# Side-chain chemistry of a minibinder against a Roadblock/LAMTOR2 domain

The site on this bacterial Roadblock/LAMTOR2 domain-containing protein posed a mixed chemical problem. Its greasy side chains lay among acidic ones and exposed backbone, so a binder had to cover hydrophobic surface without stranding polar groups.

Target sequence: MMHRDPVPFLGPQEQQRLEQLITWYMDEAGLRAALLVDRTGRLLGSVGETDFDGTAFATLVAADFAAGDQLAVLLGEEDVSALCHHGEHRSMYLSDVGGRAILVALFDGRTTLGMVRLKARTVVPELAGLFAELARDGARTPGPLDPGWVSEAESEIDRLFAD

Starting 86-residue minibinder: PTAAQRQAIANREGLDQIEREARALGWEVAFRNKDQIYLRLPSGLDFQISPQPATADRYYFTVRARRRDLPPGVYKEFDASFKKEQ

Modelled complex:
Amino acid sequence: MMHRDPVPFLGPQEQQRLEQLITWYMDEAGLRAALLVDRTGRLLGSVGETDFDGTAFATLVAADFAAGDQLAVLLGEEDVSALCHHGEHRSMYLSDVGGRAILVALFDGRTTLGMVRLKARTVVPELAGLFAELARDGARTPGPLDPGWVSEAESEIDRLFAD
Amino acid sequence: PTAAQRQAIANREGLDQIEREARALGWEVAFRNKDQIYLRLPSGLDFQISPQPATADRYYFTVRARRRDLPPGVYKEFDASFKKEQ
């Protein structure tokens, strides 16, 4: 059973970089929208216009890729690197990002799958590099043995969300 | 308005309410877009907060919390909610 490394906590600069990269992808590939989803189905970011619930969509994307990974194992492969869903009016292309996230490209006839795939080859390594750099900077260090900061966080959350 | 449009409005209103409460507490808003708000607390905690589907009277969120002096892989997730302002 293959498992995936989680996406590290992204600070404000990393979030800005992420948004810049997926905006670039949308513009260069002629997409209607681009979304980045972690493997647990959490929406990390989105640009462009959608007419659906992004949270529900992200959950389904993660499930789709997980199913693809299982099919790959049955075929003797390690995992799936990309999936394409071709529809009559809209299509989507899903790319693995460093085993941590899934880049979603939503597009229609204003572009081609070829162009969508071409630009993904440029942006995916940049996104993967962002996550890998954060993970290498000690993100794999075990959490503190003392849970005091977690209790402090709970207290501060209660202050923010006071009714 | 479509379901997606209603969701976007609810997300924005919920994040607006978070931003107001955070600023009242003296916290810094380090980043915000349509999907999330990032708060830096004086105590050294950082919160990344993203919307969950709202109900008629409450906004719901996922809060990812970390300490700035710990690696980015060290964080905790929480569910939180509050009443919509009327």

All structures and binding effects here came from computer prediction, not laboratory measurement. Each candidate added substitutions to the incumbent, the best design up to that point.

## 1. F31->G and F82->M

With F31->G and F82->M, predicted binding fell sharply. In the starting design, binder F31 had rested against target Q15 and Q16, and binder F82 against target F161. The candidate could not be placed reliably on the target, so the cost of losing each ring was unclear.

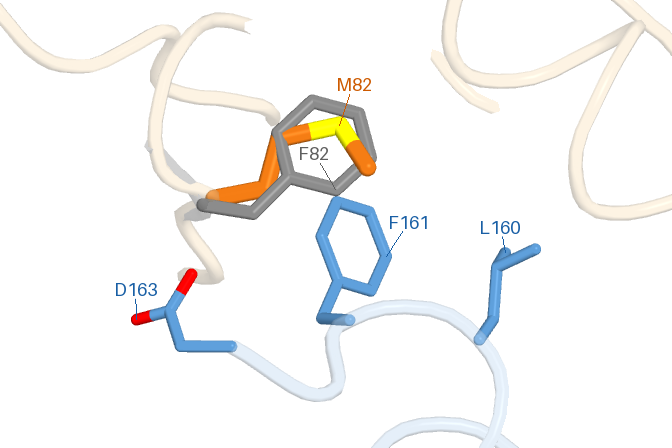
F82->M, overlaid on the earlier design's pose near target L160, F161 and D163, with the old side chain gray, the new one orange and target residues blue. Dashes in these pictures mark polar contacts in a single prediction; the description keeps to bonds found in a majority of the models.

## 2. E21->R and D35->N

Under E21->R and D35->N, modelled affinity moved upward, and both were kept. On the binder's helix, E21 had only grazed target L160, whereas arginine lay against it and hydrogen-bonded to the backbone of target L160 and A162. A cation plausibly suited this acidic tail. In a binder loop, N35 gave up the aspartate's hydrogen bonds to target S46.

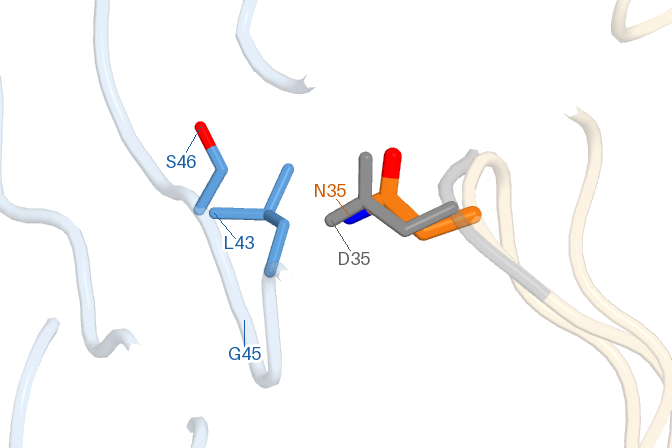
D35->N beside target L43, G45 and S46.

## 3. N33->R and Y75->R

Engineered into the incumbent, N33->R and Y75->R preserved predicted binding and were not adopted. Binder R33 turned a hydrogen bond with target E19 into a salt bridge. Binder R75 still touched target F9 and added a hydrogen bond to the target's V7 backbone. These polar gains brought no net benefit.

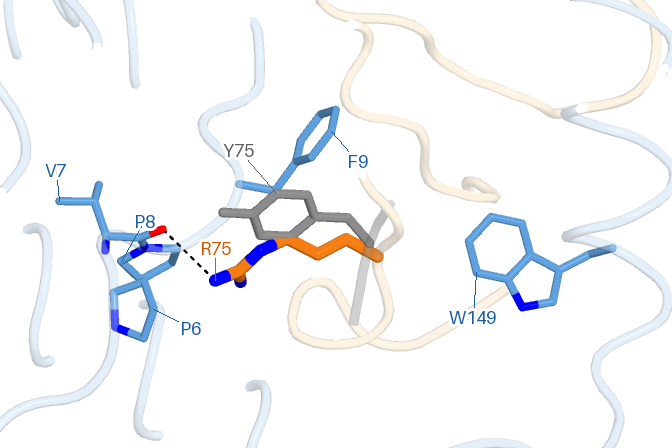
Y75->R near target V7, P8 and F9.

## 4. F31->G and S50->T

The F31->G, S50->T candidate was predicted to associate less readily than the incumbent. Glycine removed the binder ring covering target P12 and Q16, while neither serine nor threonine at binder position 50 made lasting contact. The missing ring was the likelier cause, and glycine may also have loosened its strand.

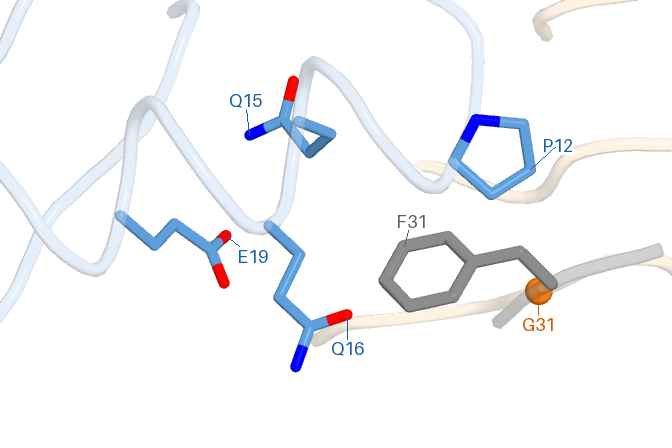
F31->G opposite target P12, Q15, Q16 and E19.

## 5. F31->Y and Y75->F

With F31->Y and Y75->F, computed binding went up, making this the incumbent. Binder Y31 spread across target P12, Q15, Q16 and E19, and hydrogen-bonded to E19. Binder F75 touched target P8 as well as F9. The pair seemed to put a hydroxyl where an acid could accept it and a bare ring against nonpolar surface.

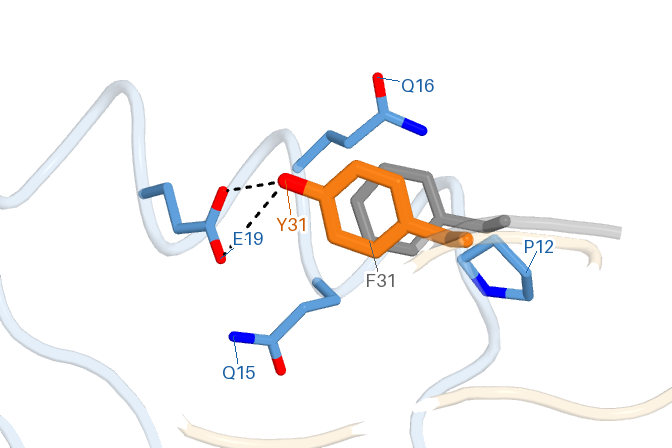
F31->Y opposite target P12, Q15, Q16 and E19.

## 6. R66->Y and F78->E

Under R66->Y and F78->E, predicted affinity moved downward. Binder Y66 retained the arginine's contact with target F9. Binder F78 had covered target V150, A153, E154 and I157, but glutamate abandoned that packing and sat close to E154. Lost burial and charge repulsion probably both hurt.

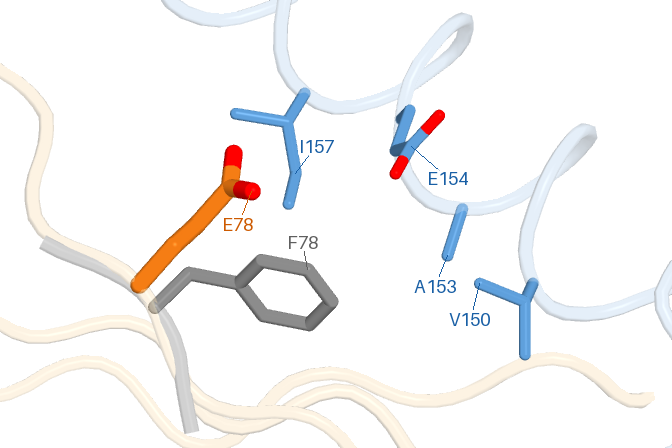
F78->E facing target V150, A153, E154 and I157.

## 7. Y31->F and R64->Y

Introducing Y31->F and R64->Y greatly loosened modelled binding. Binder F31 lost the hydrogen bond to target E19. Binder Y64 still touched target F9 and R42 but lacked the arginine's hydrogen bonds to the target's V7 and P8 backbone. Removing a like charge beside target R42 apparently could not compensate.

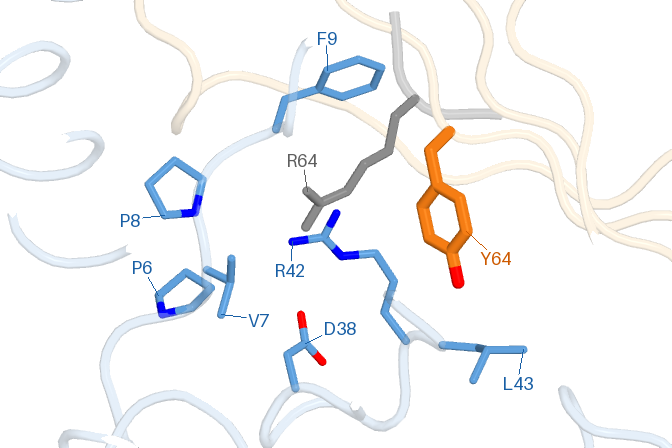
R64->Y near target V7, P8, F9 and R42.

## 8. I18->V and R64->Y

The I18->V, R64->Y candidate was expected to bind less readily than the incumbent. The shorter binder V18 reached target F161 but no longer L160, and binder Y64 again lacked the backbone hydrogen bonds. The milder drop than in candidate 7 hinted that Y31's hydroxyl mattered, although R64->Y was never tested alone.

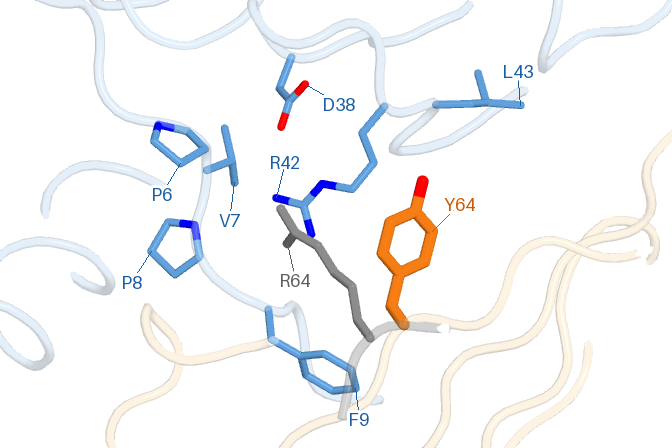
R64->Y beside target V7, P8, F9 and R42.

## 9. F61->Y and F78->L

With F61->Y and F78->L, predicted binding stayed put, as did the incumbent. Binder Y61 still met target F161. Binder L78 touched only target E154, losing V150, A153 and I157. That tolerance suggested the trouble with glutamate at position 78 had involved more than lost packing.

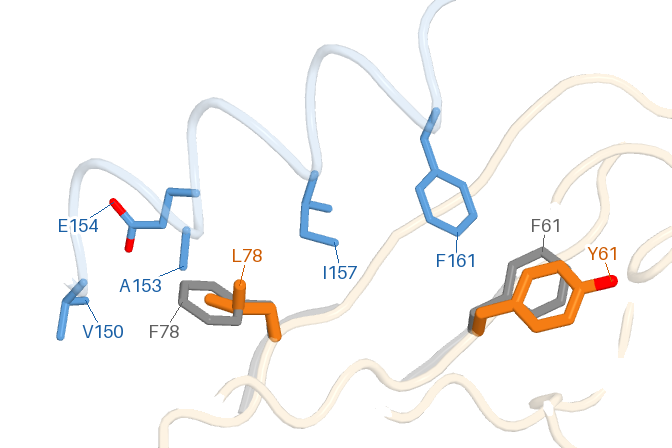
F78->L and F61->Y near target V150, A153, E154, I157 and F161.

## 10. F47->Y and R58->S

Under F47->Y and R58->S, computed affinity hardly moved, and neither was retained. Binder Y47 stayed on target A153 and I157, trading contact with E156 for a hydrogen bond to the A153 backbone. Binder S58 lost the salt bridge to target D163, but binder R21 formed one, perhaps covering the loss.

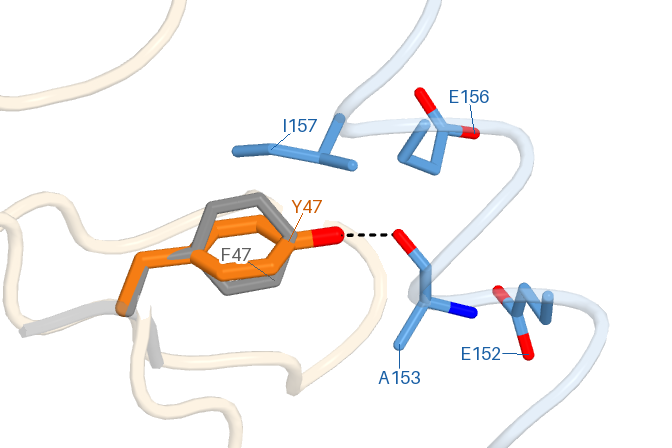
F47->Y against target E152, A153, E156 and I157.

## 11. Y38->W and P72->T

Built into the incumbent, Y38->W and P72->T severely weakened predicted binding. Binder W38 lay along target F9 through P12 without the tyrosine's hydrogen bonds to the L10 backbone and Q15. Binder T72 lost the proline's backbone hydrogen bond with target F9 and only brushed F9 and L134. Both likely disturbed the grip on the target's N-terminal segment.

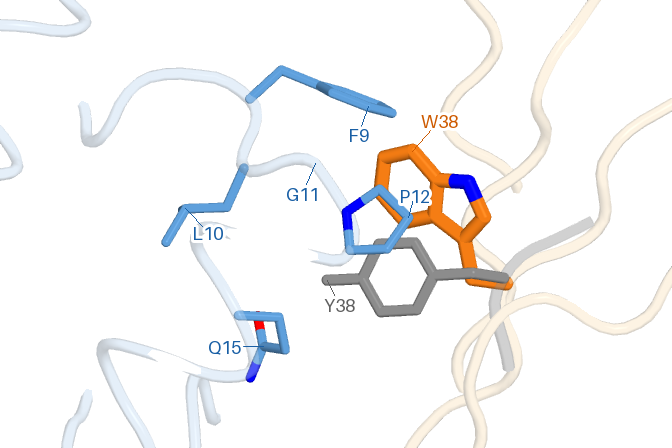
Y38->W along target F9, L10, G11, P12 and Q15.

## 12. A8->F and A30->G

The A8->F, A30->G candidate was predicted to associate far less readily. Binder F8 only skimmed target F52 and D53, and binder G30 lost a faint contact with target P12. These small changes explained little, though glycine may have unsettled neighboring Y31, whose hydrogen bond to target E19 vanished.

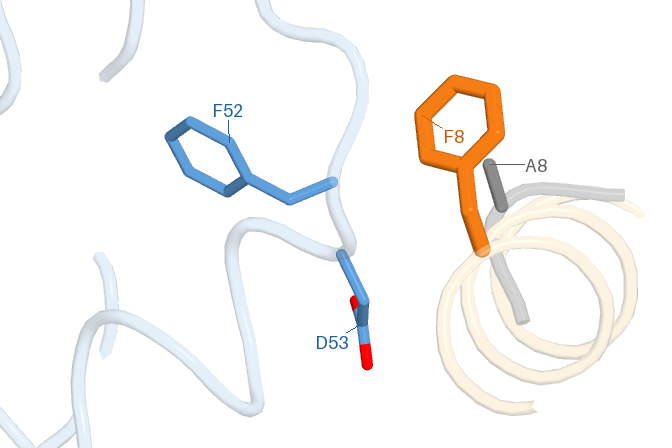
A8->F near target F52 and D53.

## 13. S50->E and G73->T

With S50->E and G73->T, modelled binding went up, and both were carried forward. Binder E50 formed a salt bridge with target R42, which serine had scarcely reached. In a binder loop, T73 settled against target P8 and G138, where glycine had only grazed G138. Charge pairing or extra packing could have supplied the gain.

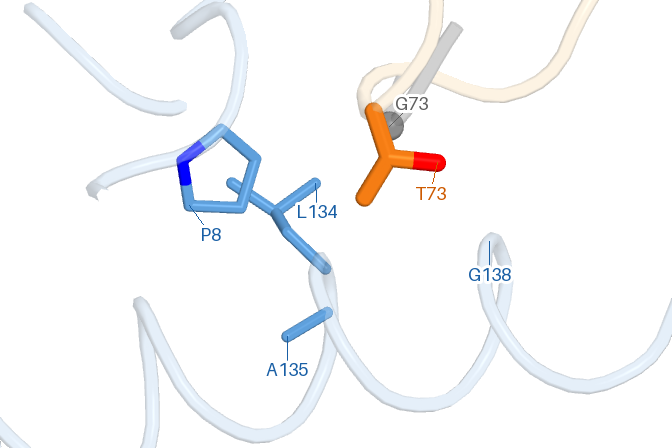
G73->T among target P8, L134, A135 and G138.

## 14. F47->L and L70->T

Under F47->L and L70->T, predicted affinity held level, leaving the incumbent in place. Binder L47 kept target I157 but released A153 and E156, while binder position 70 shifted from target W149 to L145. With the earlier tyrosine, this suggested that several hydrophobic shapes could serve at position 47.

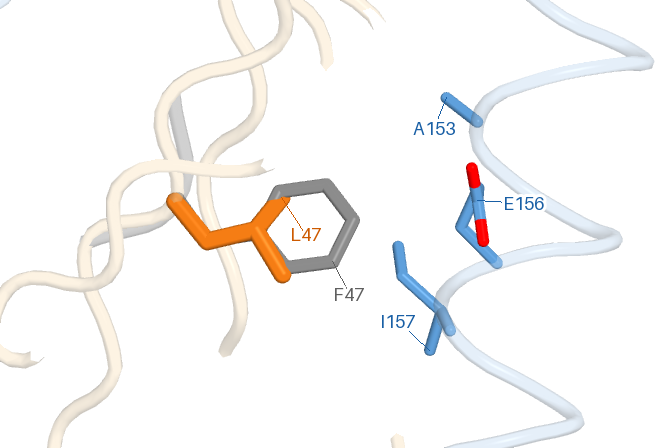
F47->L opposite target A153, E156 and I157.

## 15. L39->V and E50->S

Adding L39->V and E50->S preserved computed binding, and the incumbent stood. Binder V39 lost a marginal contact with target L160, and binder S50 lost the salt bridge to target R42. That bridge therefore looked dispensable, pointing to T73 as the likelier source of candidate 13's gain.

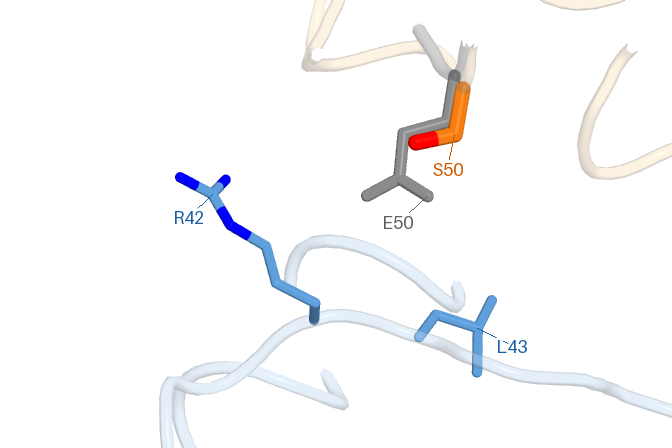
E50->S beside target R42 and L43.

## 16. N33->S and K83->N

The N33->S, K83->N candidate was expected to bind much less readily. Binder S33 no longer hydrogen-bonded to target E19, which both asparagine and arginine had engaged. Binder N83 kept the backbone hydrogen bond to target D163 but lost its packing there and removed a positive charge near the acidic tail. Either loss could have mattered.

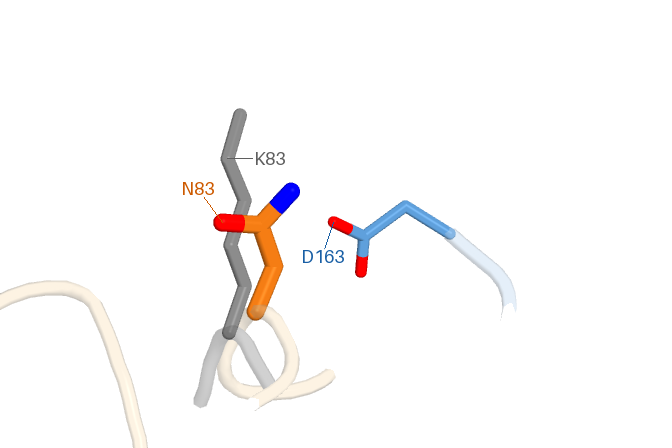
K83->N next to target D163.

## 17. Q36->R and R67->T

With Q36->R and R67->T, predicted binding went down. Binder R36 kept the hydrogen bond to target Q15 and added contacts with target L44 and the L43 backbone. Binder T67 stayed on target W149 but lost the salt bridge to D146, which may have outweighed those additions.

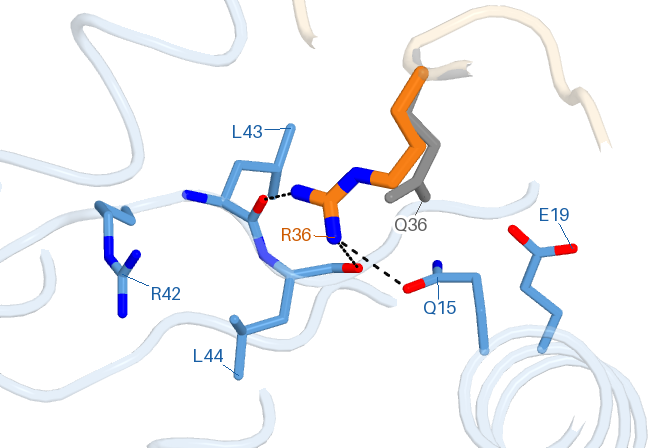
Q36->R near target Q15, L43 and L44.

## 18. L25->Y and F61->M

Under L25->Y and F61->M, modelled affinity did not move appreciably, and neither was kept. Binder Y25 still lay against target R159 and L160, adding a hydrogen bond to the R159 backbone. Binder M61 maintained contact with target F161, so an aromatic ring seemed optional there.

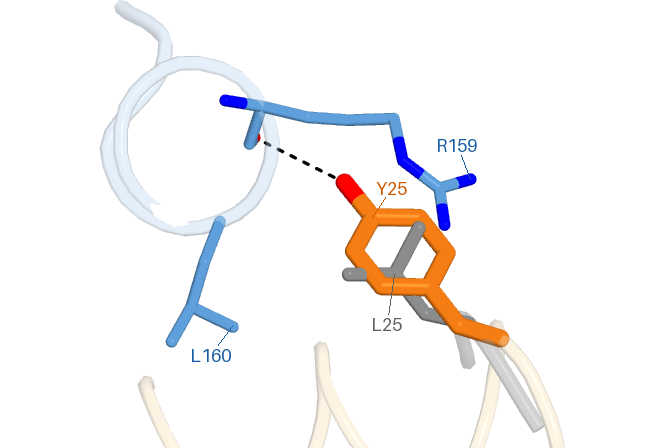
L25->Y against target R159 and L160.

## The final design and what the target wanted

Candidate 13 was the overall best, with a confidently modelled interface and predicted binding far better than the start. It carried E21->R, F31->Y, D35->N, S50->E, G73->T and Y75->F.

Final sequence: PTAAQRQAIANREGLDQIERRARALGWEVAYRNKNQIYLRLPSGLDFQIEPQPATADRYYFTVRARRRDLPPTVFKEFDASFKKEQ

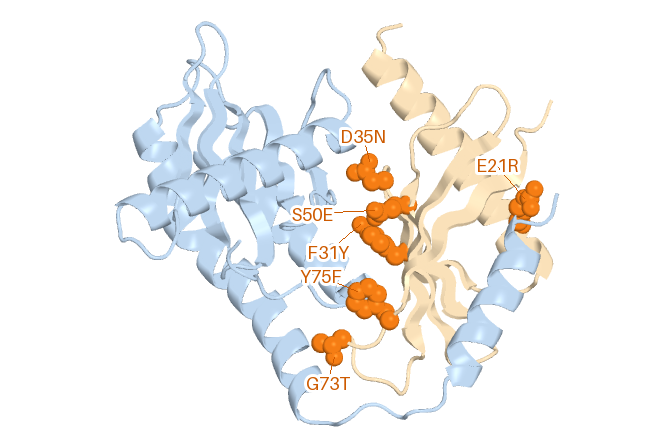
The final complex, with the target pale blue, the binder pale orange and side chains that differ from the start as orange spheres.

Since substitutions came in pairs, individual preferences remained inferences. Around target I157, L160 and F161, the predictions favored hydrophobic cover from binder I18, F47, F61, F78 and F82, with latitude in shape at 47, 61 and 78. Along the target's N-terminal segment, they favored binder Y38, R64 and P72 for hydrogen bonds to backbone, with T73 and F75 packing alongside. Target E19 was best served by binder Y31 and a donor long enough to reach it from position 33. Near the target's acidic C-terminal region, the predictions favored binder cations R21, R67 and K83, whereas the salt bridges from R58 and E50 appeared optional.

The predictions argued against glycine at binder positions 30 and 31, an acid facing target E154, and trading backbone hydrogen bonds for aromatic bulk at binder positions 38 and 64.